Biochemist: The target is a bacterial HicA family toxin from a type II toxin-antitoxin system, and the binder is a nanobody.

Target sequence: MPQGLTNQVLGQLLRELGFAPGDVTEKNHRVWRHPQSGCTLLLPANKTTELARPADIVGIKAQLHLQGHLDEAAFDLFATEGNLPVR

Starting design: QVQLVESGGGLVQAGGSLRLSCAASGRTSSIKAIGWFRQAPGKERESVAAILPGLGLIHYADSVKGRFTISRDNSKNTVYLQMNSLKPEDTAVYYCAANTRGYSFRPEFYDYWGQGTQVTVSS

Co-folded model of the target and the binder:
């Protein structure tokens, strides 16, 4: 059961939600874009095994909720109890 | 296109148990969330329980947590709601619903609904 979210796990979650990874910016962030909604999120590309910063989690959670991709309550439950398909 | 058919409703005494079934057919691979809602007379439809299979998550409303269990039989495309320790306030029409567009528990994001099954809990 995951405790705290790494940037790698956030990327895996975004993929499960239908986001696709794209180009890396000059500040070493990977652009993630949902092809149907057009929602765009940034994750650090060079710190994948580190825990996501709290500010990033807040922003990603709010955007996923707003766009209907994942409710905040479901995000919080995922952070404590969720599993992703084996890759 | 997804079709949902509920069954298993009925009359039961307070403290009793009842098991609801929801048979899903059609493009069931498109389902991101599936679960149960209920609506009592004069009240708004409310979430009861839901499964988000792609995330390995199950969610329960606080009012039913510890008493109701949602489960799924993938070989039959059937979702179950086991309702234990039933109370008169659980009386409602129970709906099976599916969300093919996102991983939300909010009813406004569910695009397919069953016709409902009545559950009546007598004191």
């Amino acid at each position: 059961m995951p405790q705290g979210l790494t940037n790698q796990v956030l990327g895996q979650l975004l993929r499960e939600l239908g986001f696709a990874p794209g180009d890396v910016t000059e500040k070493n962030h990977r652009v993630w874009r949902h092809p149907q909604s057009g929602c765009t999120l940034l994750l650090p590309a060079n710190k994948t095994t580190e825990l996501a910063r709290p500010a990033d989690i807040v922003g990603i959670k709010a955007q996923l909720h707003l766009q209907g991709h994942l409710d905040e309550a479901a995000f919080d439950l995922f952070a404590t109890e969720g599993n992703l398909p084996v890759r | 296109q997804v079709q949902l058919v509920e069954s298993g409703g009925g009359l039961v005494q307070a403290g009793g148990s009842l098991r609801l079934s929801c048979a899903a057919s059609g493009r069931t691979s498109s389902i991101k969330a599936i679960g149960w809602f209920r609506q009592a007379p004069g009240k708004e439809r409310e979430s009861v329980a839901a499964i988000l299979p792609g995330l390995g998550l199950i969610h329960y409303a606080d009012s039913v947590k510890g008493r109701f269990t949602i489960s799924r039989d993938n070989s039959k495309n059937t979702v179950y709601l086991q309702m234990n320790s039933l109370k008169p306030e659980d009386t409602a029409v129970y709906y099976c619903a599916a969300n093919t567009r996102g991983y939300s528990f909010r009813p406004e994001f569910y695009d397919y609904w069953g016709q409902g099954t009545q559950v009546t809990v007598s004191s």

Where do they meet?

Structural biologist: The site spans target helices carrying Glu16, His65 and Leu77, and loops carrying Asp71 and Asn83. The binder approaches through its CDR2 and CDR3 loops. Numbering is sequential along each chain, not by antibody convention. Every structure and every verdict on binding comes from computation, not measurement.

Biochemist: What happens to binding if the first trial takes binder leucine 55 to isoleucine and tyrosine 103 to serine?

Structural biologist: Predicted binding gets weaker. In CDR2, Leu55 rests against target Leu13 and Glu16. In CDR3, Tyr103 hydrogen-bonds to target Glu16, lies against Leu17 and Leu70, and pairs its backbone with His69 and Asp71. Serine lacks that reach, but the variant cannot be placed reliably, and either edit could be responsible.

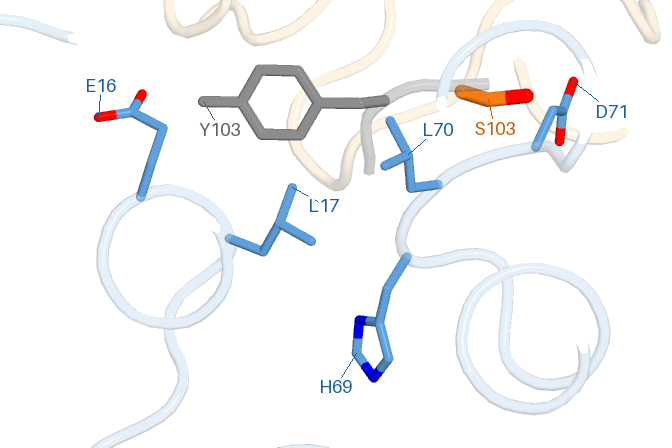
Tyrosine 103 to serine, overlaid on the earlier pose near target Glu16, Leu17 and Leu70, with the old side chain gray, the new orange and target residues blue. In every panel, a dashed line is a polar contact in that particular model; only those that persist from model to model count as bonds in the text.

Biochemist: Does leucine 52 to valine hurt binding?

Structural biologist: Yes, it is predicted to. This CDR2 leucine only grazes target Leu70 and Ala74, yet the variant has no dependable pose. Such light contacts hardly explain the loss.

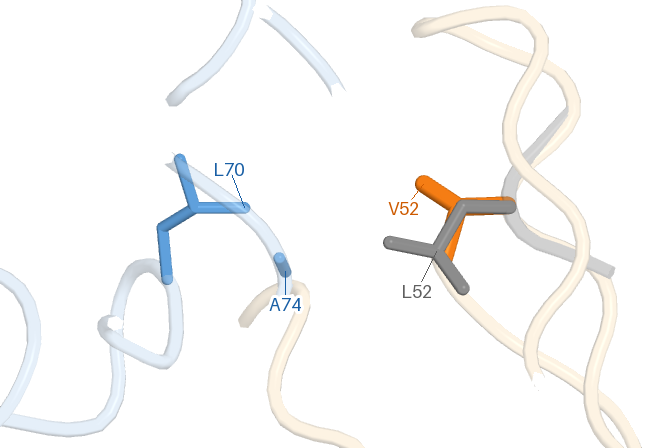
Leucine 52 to valine near target Leu70 and Ala74.

Biochemist: How would you classify tyrosine 103 to threonine with phenylalanine 105 to proline?

Structural biologist: Strongly affinity-reducing in the prediction, with no trustworthy pose. Binder Phe105 touches target Ala74 and makes a backbone hydrogen bond to Asp71. Proline lacks a backbone amide hydrogen, and threonine cannot span tyrosine's contacts, so both are suspects.

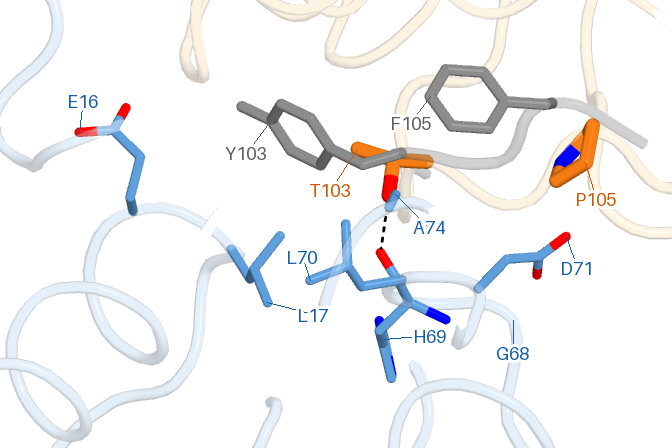
Tyrosine 103 to threonine and phenylalanine 105 to proline near target Glu16, Leu70, Asp71 and Ala74.

Biochemist: What if we take arginine 106 to glutamate?

Structural biologist: Predicted binding is roughly unchanged. This CDR3 arginine hydrogen-bonds to target His65 and forms a salt bridge with Asp71, whereas glutamate merely brushes Asp71. Those bonds apparently add little overall, perhaps because water competes for the same groups.

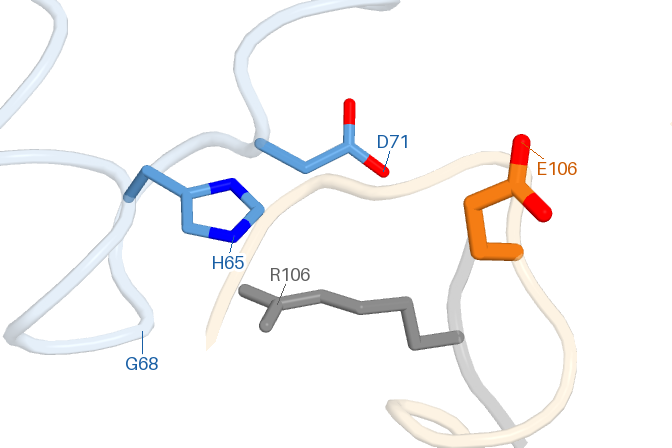
Arginine 106 to glutamate near target His65 and Asp71.

Biochemist: Does glycine 54 to threonine hurt?

Structural biologist: No, modelled binding is essentially unchanged. Either residue at this CDR2 position only skims target Glu16 and Pro85. Binder Leu55 loses its backbone hydrogen bond with target Asn83, at no evident cost.

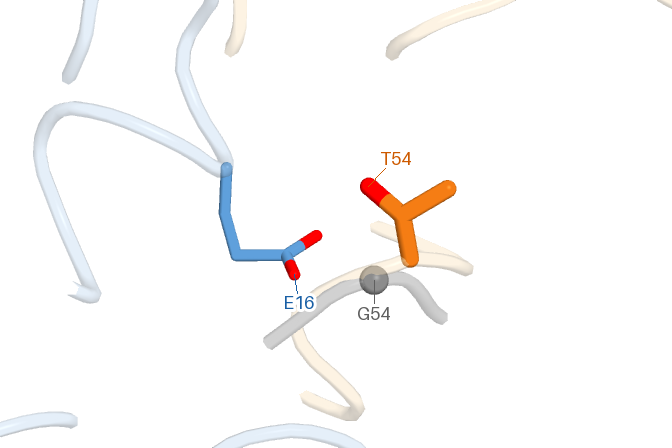
Glycine 54 to threonine beside target Glu16.

Biochemist: Is glycine 102 to asparagine affinity-enhancing, affinity-reducing or neutral?

Structural biologist: Neutral, as computed. Asparagine turns light CDR3 contact with target Gly68 and His69 into closer packing and hydrogen-bonds to the Gly68 backbone. Binder Arg106 loses a hydrogen bond to target His65, however, so the changes may cancel.

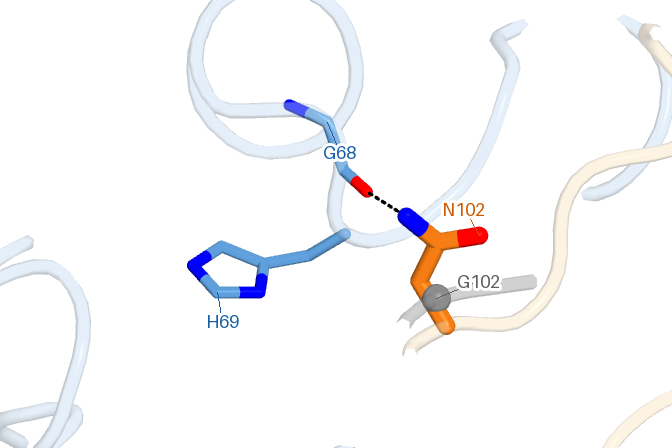
Glycine 102 to asparagine beside target Gly68 and His69.

Biochemist: What happens with arginine 106 to glutamine?

Structural biologist: Very little, by prediction. Like glutamate, glutamine gives up the bonds to target His65 and Asp71, keeping only faint contact with the latter. The positive charge again looks dispensable, and the starting sequence remains the working design.

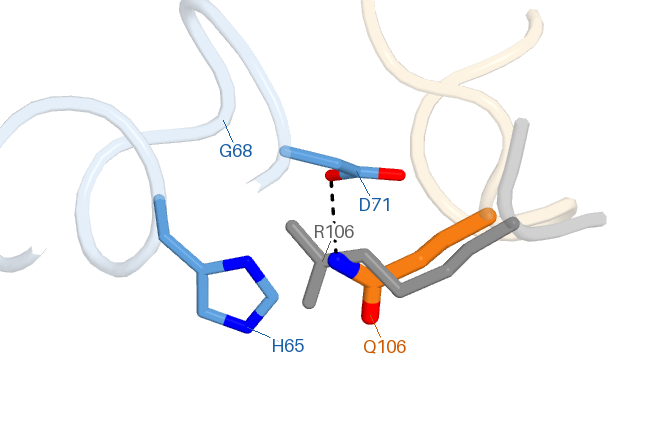
Arginine 106 to glutamine near target His65 and Asp71.

Biochemist: Does glycine 54 to arginine, with isoleucine 58 to lysine, hurt binding?

Structural biologist: No, the pair is predicted to help, and both enter the working design. Where glycine had little contact, Arg54 lies against target Glu16 and Pro85 and forms a salt bridge with Glu16, despite the nearby positive charge of target Arg87. Binder position 58 only grazes target Leu77 either way. Binder Phe109 gains contact with target Gln67, while binder Leu55 loses its packing against Glu16. Neither edit can be credited alone.

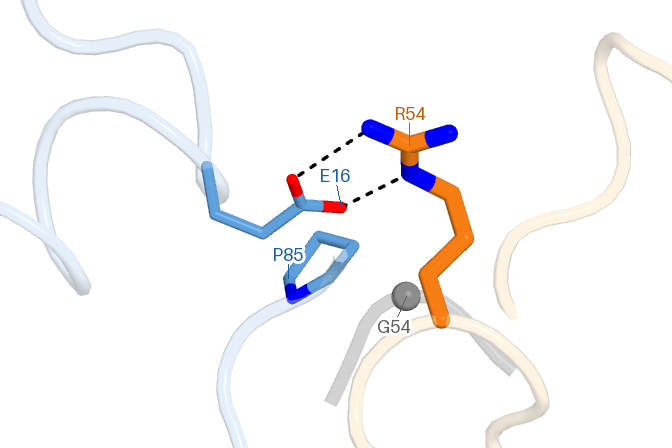
Glycine 54 to arginine beside target Glu16 and Pro85.

Biochemist: How would you classify arginine 54 to asparagine?

Structural biologist: Neutral for predicted affinity, so Arg54 stays. A hydrogen bond replaces the salt bridge to target Glu16, and packing against Pro85 goes, as does binder Phe109's contact with target Gln67. An uncharged polar partner seems to serve about equally well.

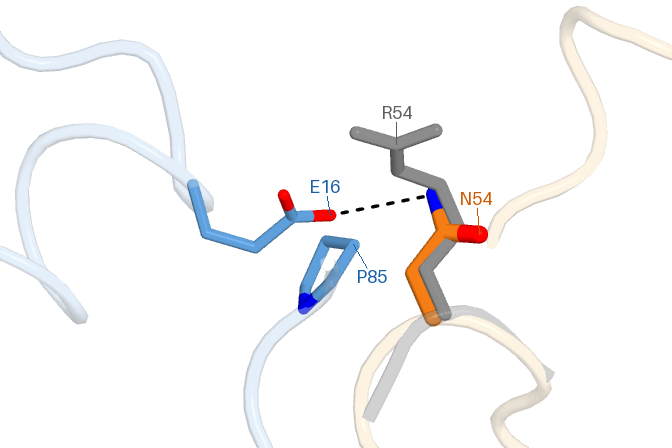
Arginine 54 to asparagine beside target Glu16 and Pro85.

Biochemist: What happens if we go with alanine 33 to valine?

Structural biologist: Predicted binding improves, and Val33 is carried forward. Neither residue at this CDR1 position touches the target steadily, and binder Phe109 loses contact with target Gln67, so the contacts don't explain the gain.

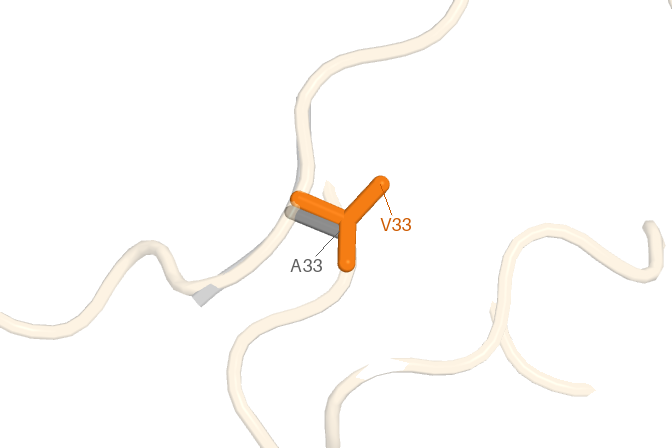
Alanine 33 to valine, with no target residue close enough to draw.

Biochemist: Does glycine 102 to aspartate, with tyrosine 103 to phenylalanine, hurt?

Structural biologist: Yes, predicted binding falls sharply, and no reliable pose emerges. Phenylalanine lacks the hydroxyl that can bond to target Glu16, while aspartate adds charge and restricts the backbone where glycine skims target Gly68 and His69. The trial cannot separate these possibilities.

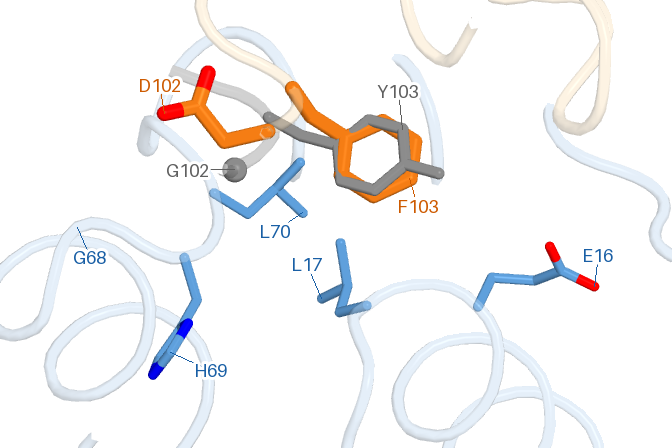
Glycine 102 to aspartate and tyrosine 103 to phenylalanine near target Glu16, Gly68 and His69.

Biochemist: Where would you class phenylalanine 105 to isoleucine?

Structural biologist: As strongly reducing predicted affinity. Isoleucine keeps the backbone bond to target Asp71 but loses the packing against Asp71 and Ala74. Binder Tyr103 also loses its backbone bond with Asp71, suggesting that the phenylalanine ring helps seat this stretch of CDR3.

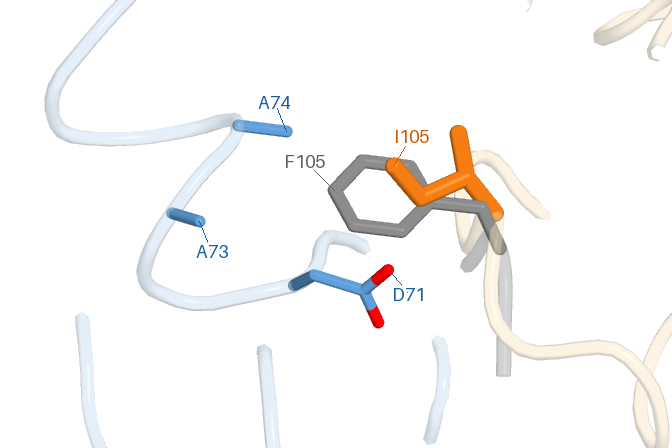
Phenylalanine 105 to isoleucine near target Asp71, Ala73 and Ala74.

Biochemist: What does tyrosine 110 to leucine do to binding?

Structural biologist: It improves in the prediction, so Leu110 joins the working design. This CDR3 position has no steady target contact before or after, and binder Phe105 stops packing against target Ala74. The interface offers no clear explanation.

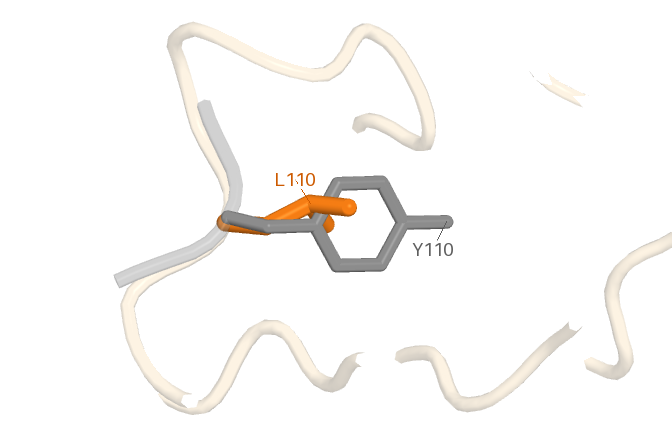
Tyrosine 110 to leucine, with no target residue near enough to show.

Biochemist: With Leu110 in place, does phenylalanine 105 to isoleucine hurt?

Structural biologist: Yes, modelled binding is again far weaker. The residue's own backbone bond to target Asp71 survives, but its packing there disappears, along with binder Tyr103's backbone bond to Asp71. Being hydrophobic appears insufficient here.

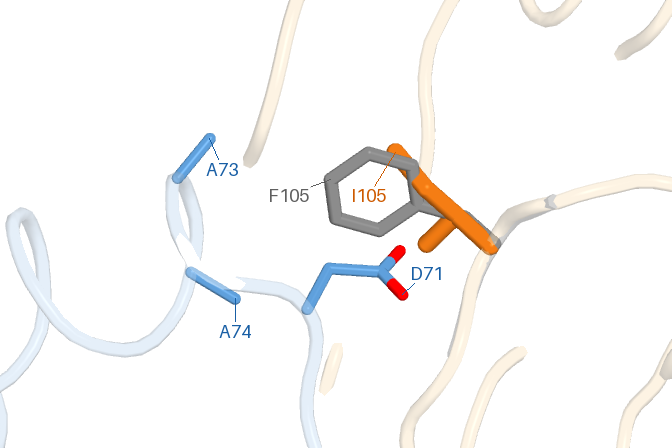
Phenylalanine 105 to isoleucine beside target Asp71, Ala73 and Ala74.

Biochemist: How would you classify glycine 102 to serine with arginine 106 to tyrosine?

Structural biologist: Strongly affinity-reducing, as computed. The old residues sit by target Gly68, His69, His65 and Asp71, but the variant's placement is too uncertain to assign new contacts. Both positions accept other single edits, so the cause may be serine, the bulky ring or their combination.

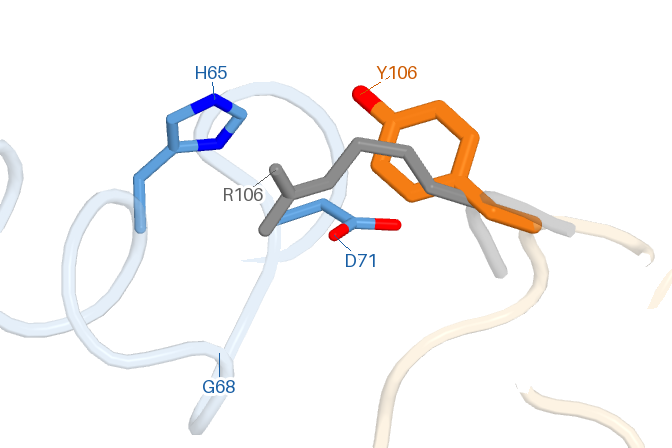
Arginine 106 to tyrosine near target His65, Gly68 and Asp71.

Biochemist: What happens with glycine 56 to serine plus phenylalanine 105 to arginine?

Structural biologist: Binding is expected to weaken. In CDR2, serine keeps glycine's faint contact with target Asn83 and also brushes Glu81. Binder Arg105 retains the backbone bond to target Asp71 but forms no salt bridge. Asp71 loses its packing with binder positions 105 and 106 and its backbone bond with Tyr103. That resembles the isoleucine trials, though serine may contribute.

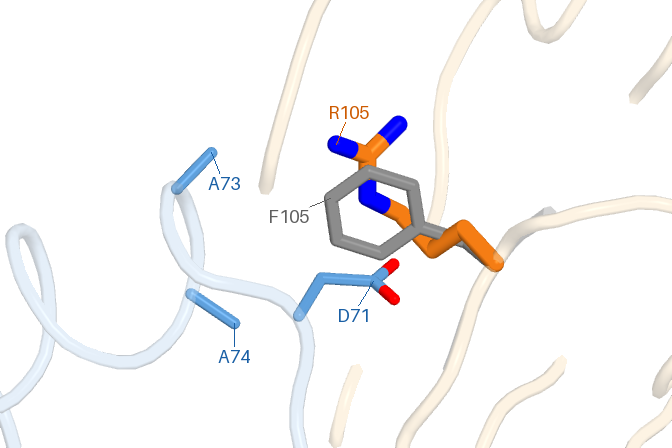
Phenylalanine 105 to arginine near target Asp71, Ala73 and Ala74.

Biochemist: Does arginine 54 to asparagine, with tyrosine 103 to arginine, hurt?

Structural biologist: Yes, predicted binding weakens. Binder Asn54 hydrogen-bonds to target Glu16, and binder Arg103 takes over the salt bridge while still lying against target Leu17 and Leu70. Binder Leu55 gains contact with target Leu13. However, target Asp71 loses its backbone bond with position 103 and its packing with binder Phe105. Since Asn54 alone is neutral in an earlier design, replacing tyrosine is the likelier cause.

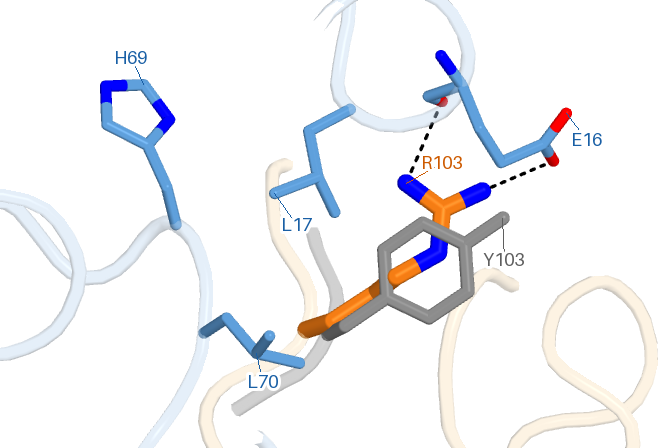
Tyrosine 103 to arginine near target Glu16, Leu17, His69 and Leu70.

Biochemist: Which design comes out best overall?

Structural biologist: The one carrying alanine 33 to valine, glycine 54 to arginine, isoleucine 58 to lysine and tyrosine 110 to leucine. Its predicted binding is far better than at the start, and its interface is modelled with confidence.

Final design: QVQLVESGGGLVQAGGSLRLSCAASGRTSSIKVIGWFRQAPGKERESVAAILPRLGLKHYADSVKGRFTISRDNSKNTVYLQMNSLKPEDTAVYYCAANTRGYSFRPEFLDYWGQGTQVTVSS

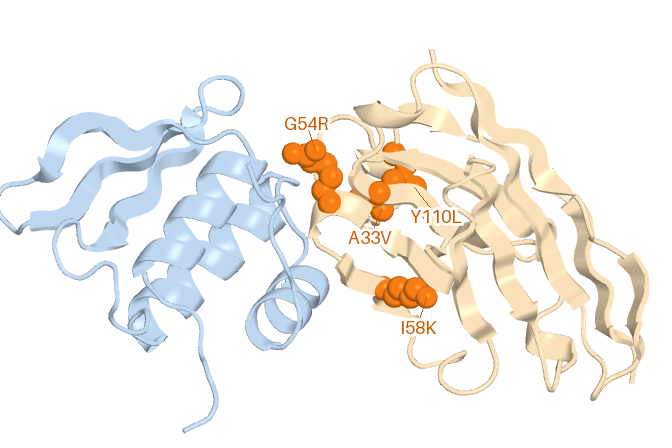
The final complex, with the target pale blue, the binder pale orange and side chains that differ from the start as orange spheres.

Biochemist: So what does this target want from a binder?

Structural biologist: The predictions favor a CDR3 seated against target Asp71, with hydrogen bonds from binder Tyr103, Ser104 and Phe105. Tyrosine seems to suit position 103, offering a ring to target Leu17 and Leu70 and a hydroxyl to Glu16, while 105 appears to need its aromatic ring. In CDR2, Leu57 covers target Leu77 and Phe78, though no trial tests it, and either arginine or asparagine at 54 can partner Glu16. Away from direct contact, binder Val33 and Leu110 are favored.

Binder position 106 tolerates glutamate or glutamine, and 102 tolerates asparagine. The predictions disfavor valine at 52, Ser102 combined with Tyr106, and every variant tried that replaces Tyr103 or Phe105, even one offering a new salt bridge.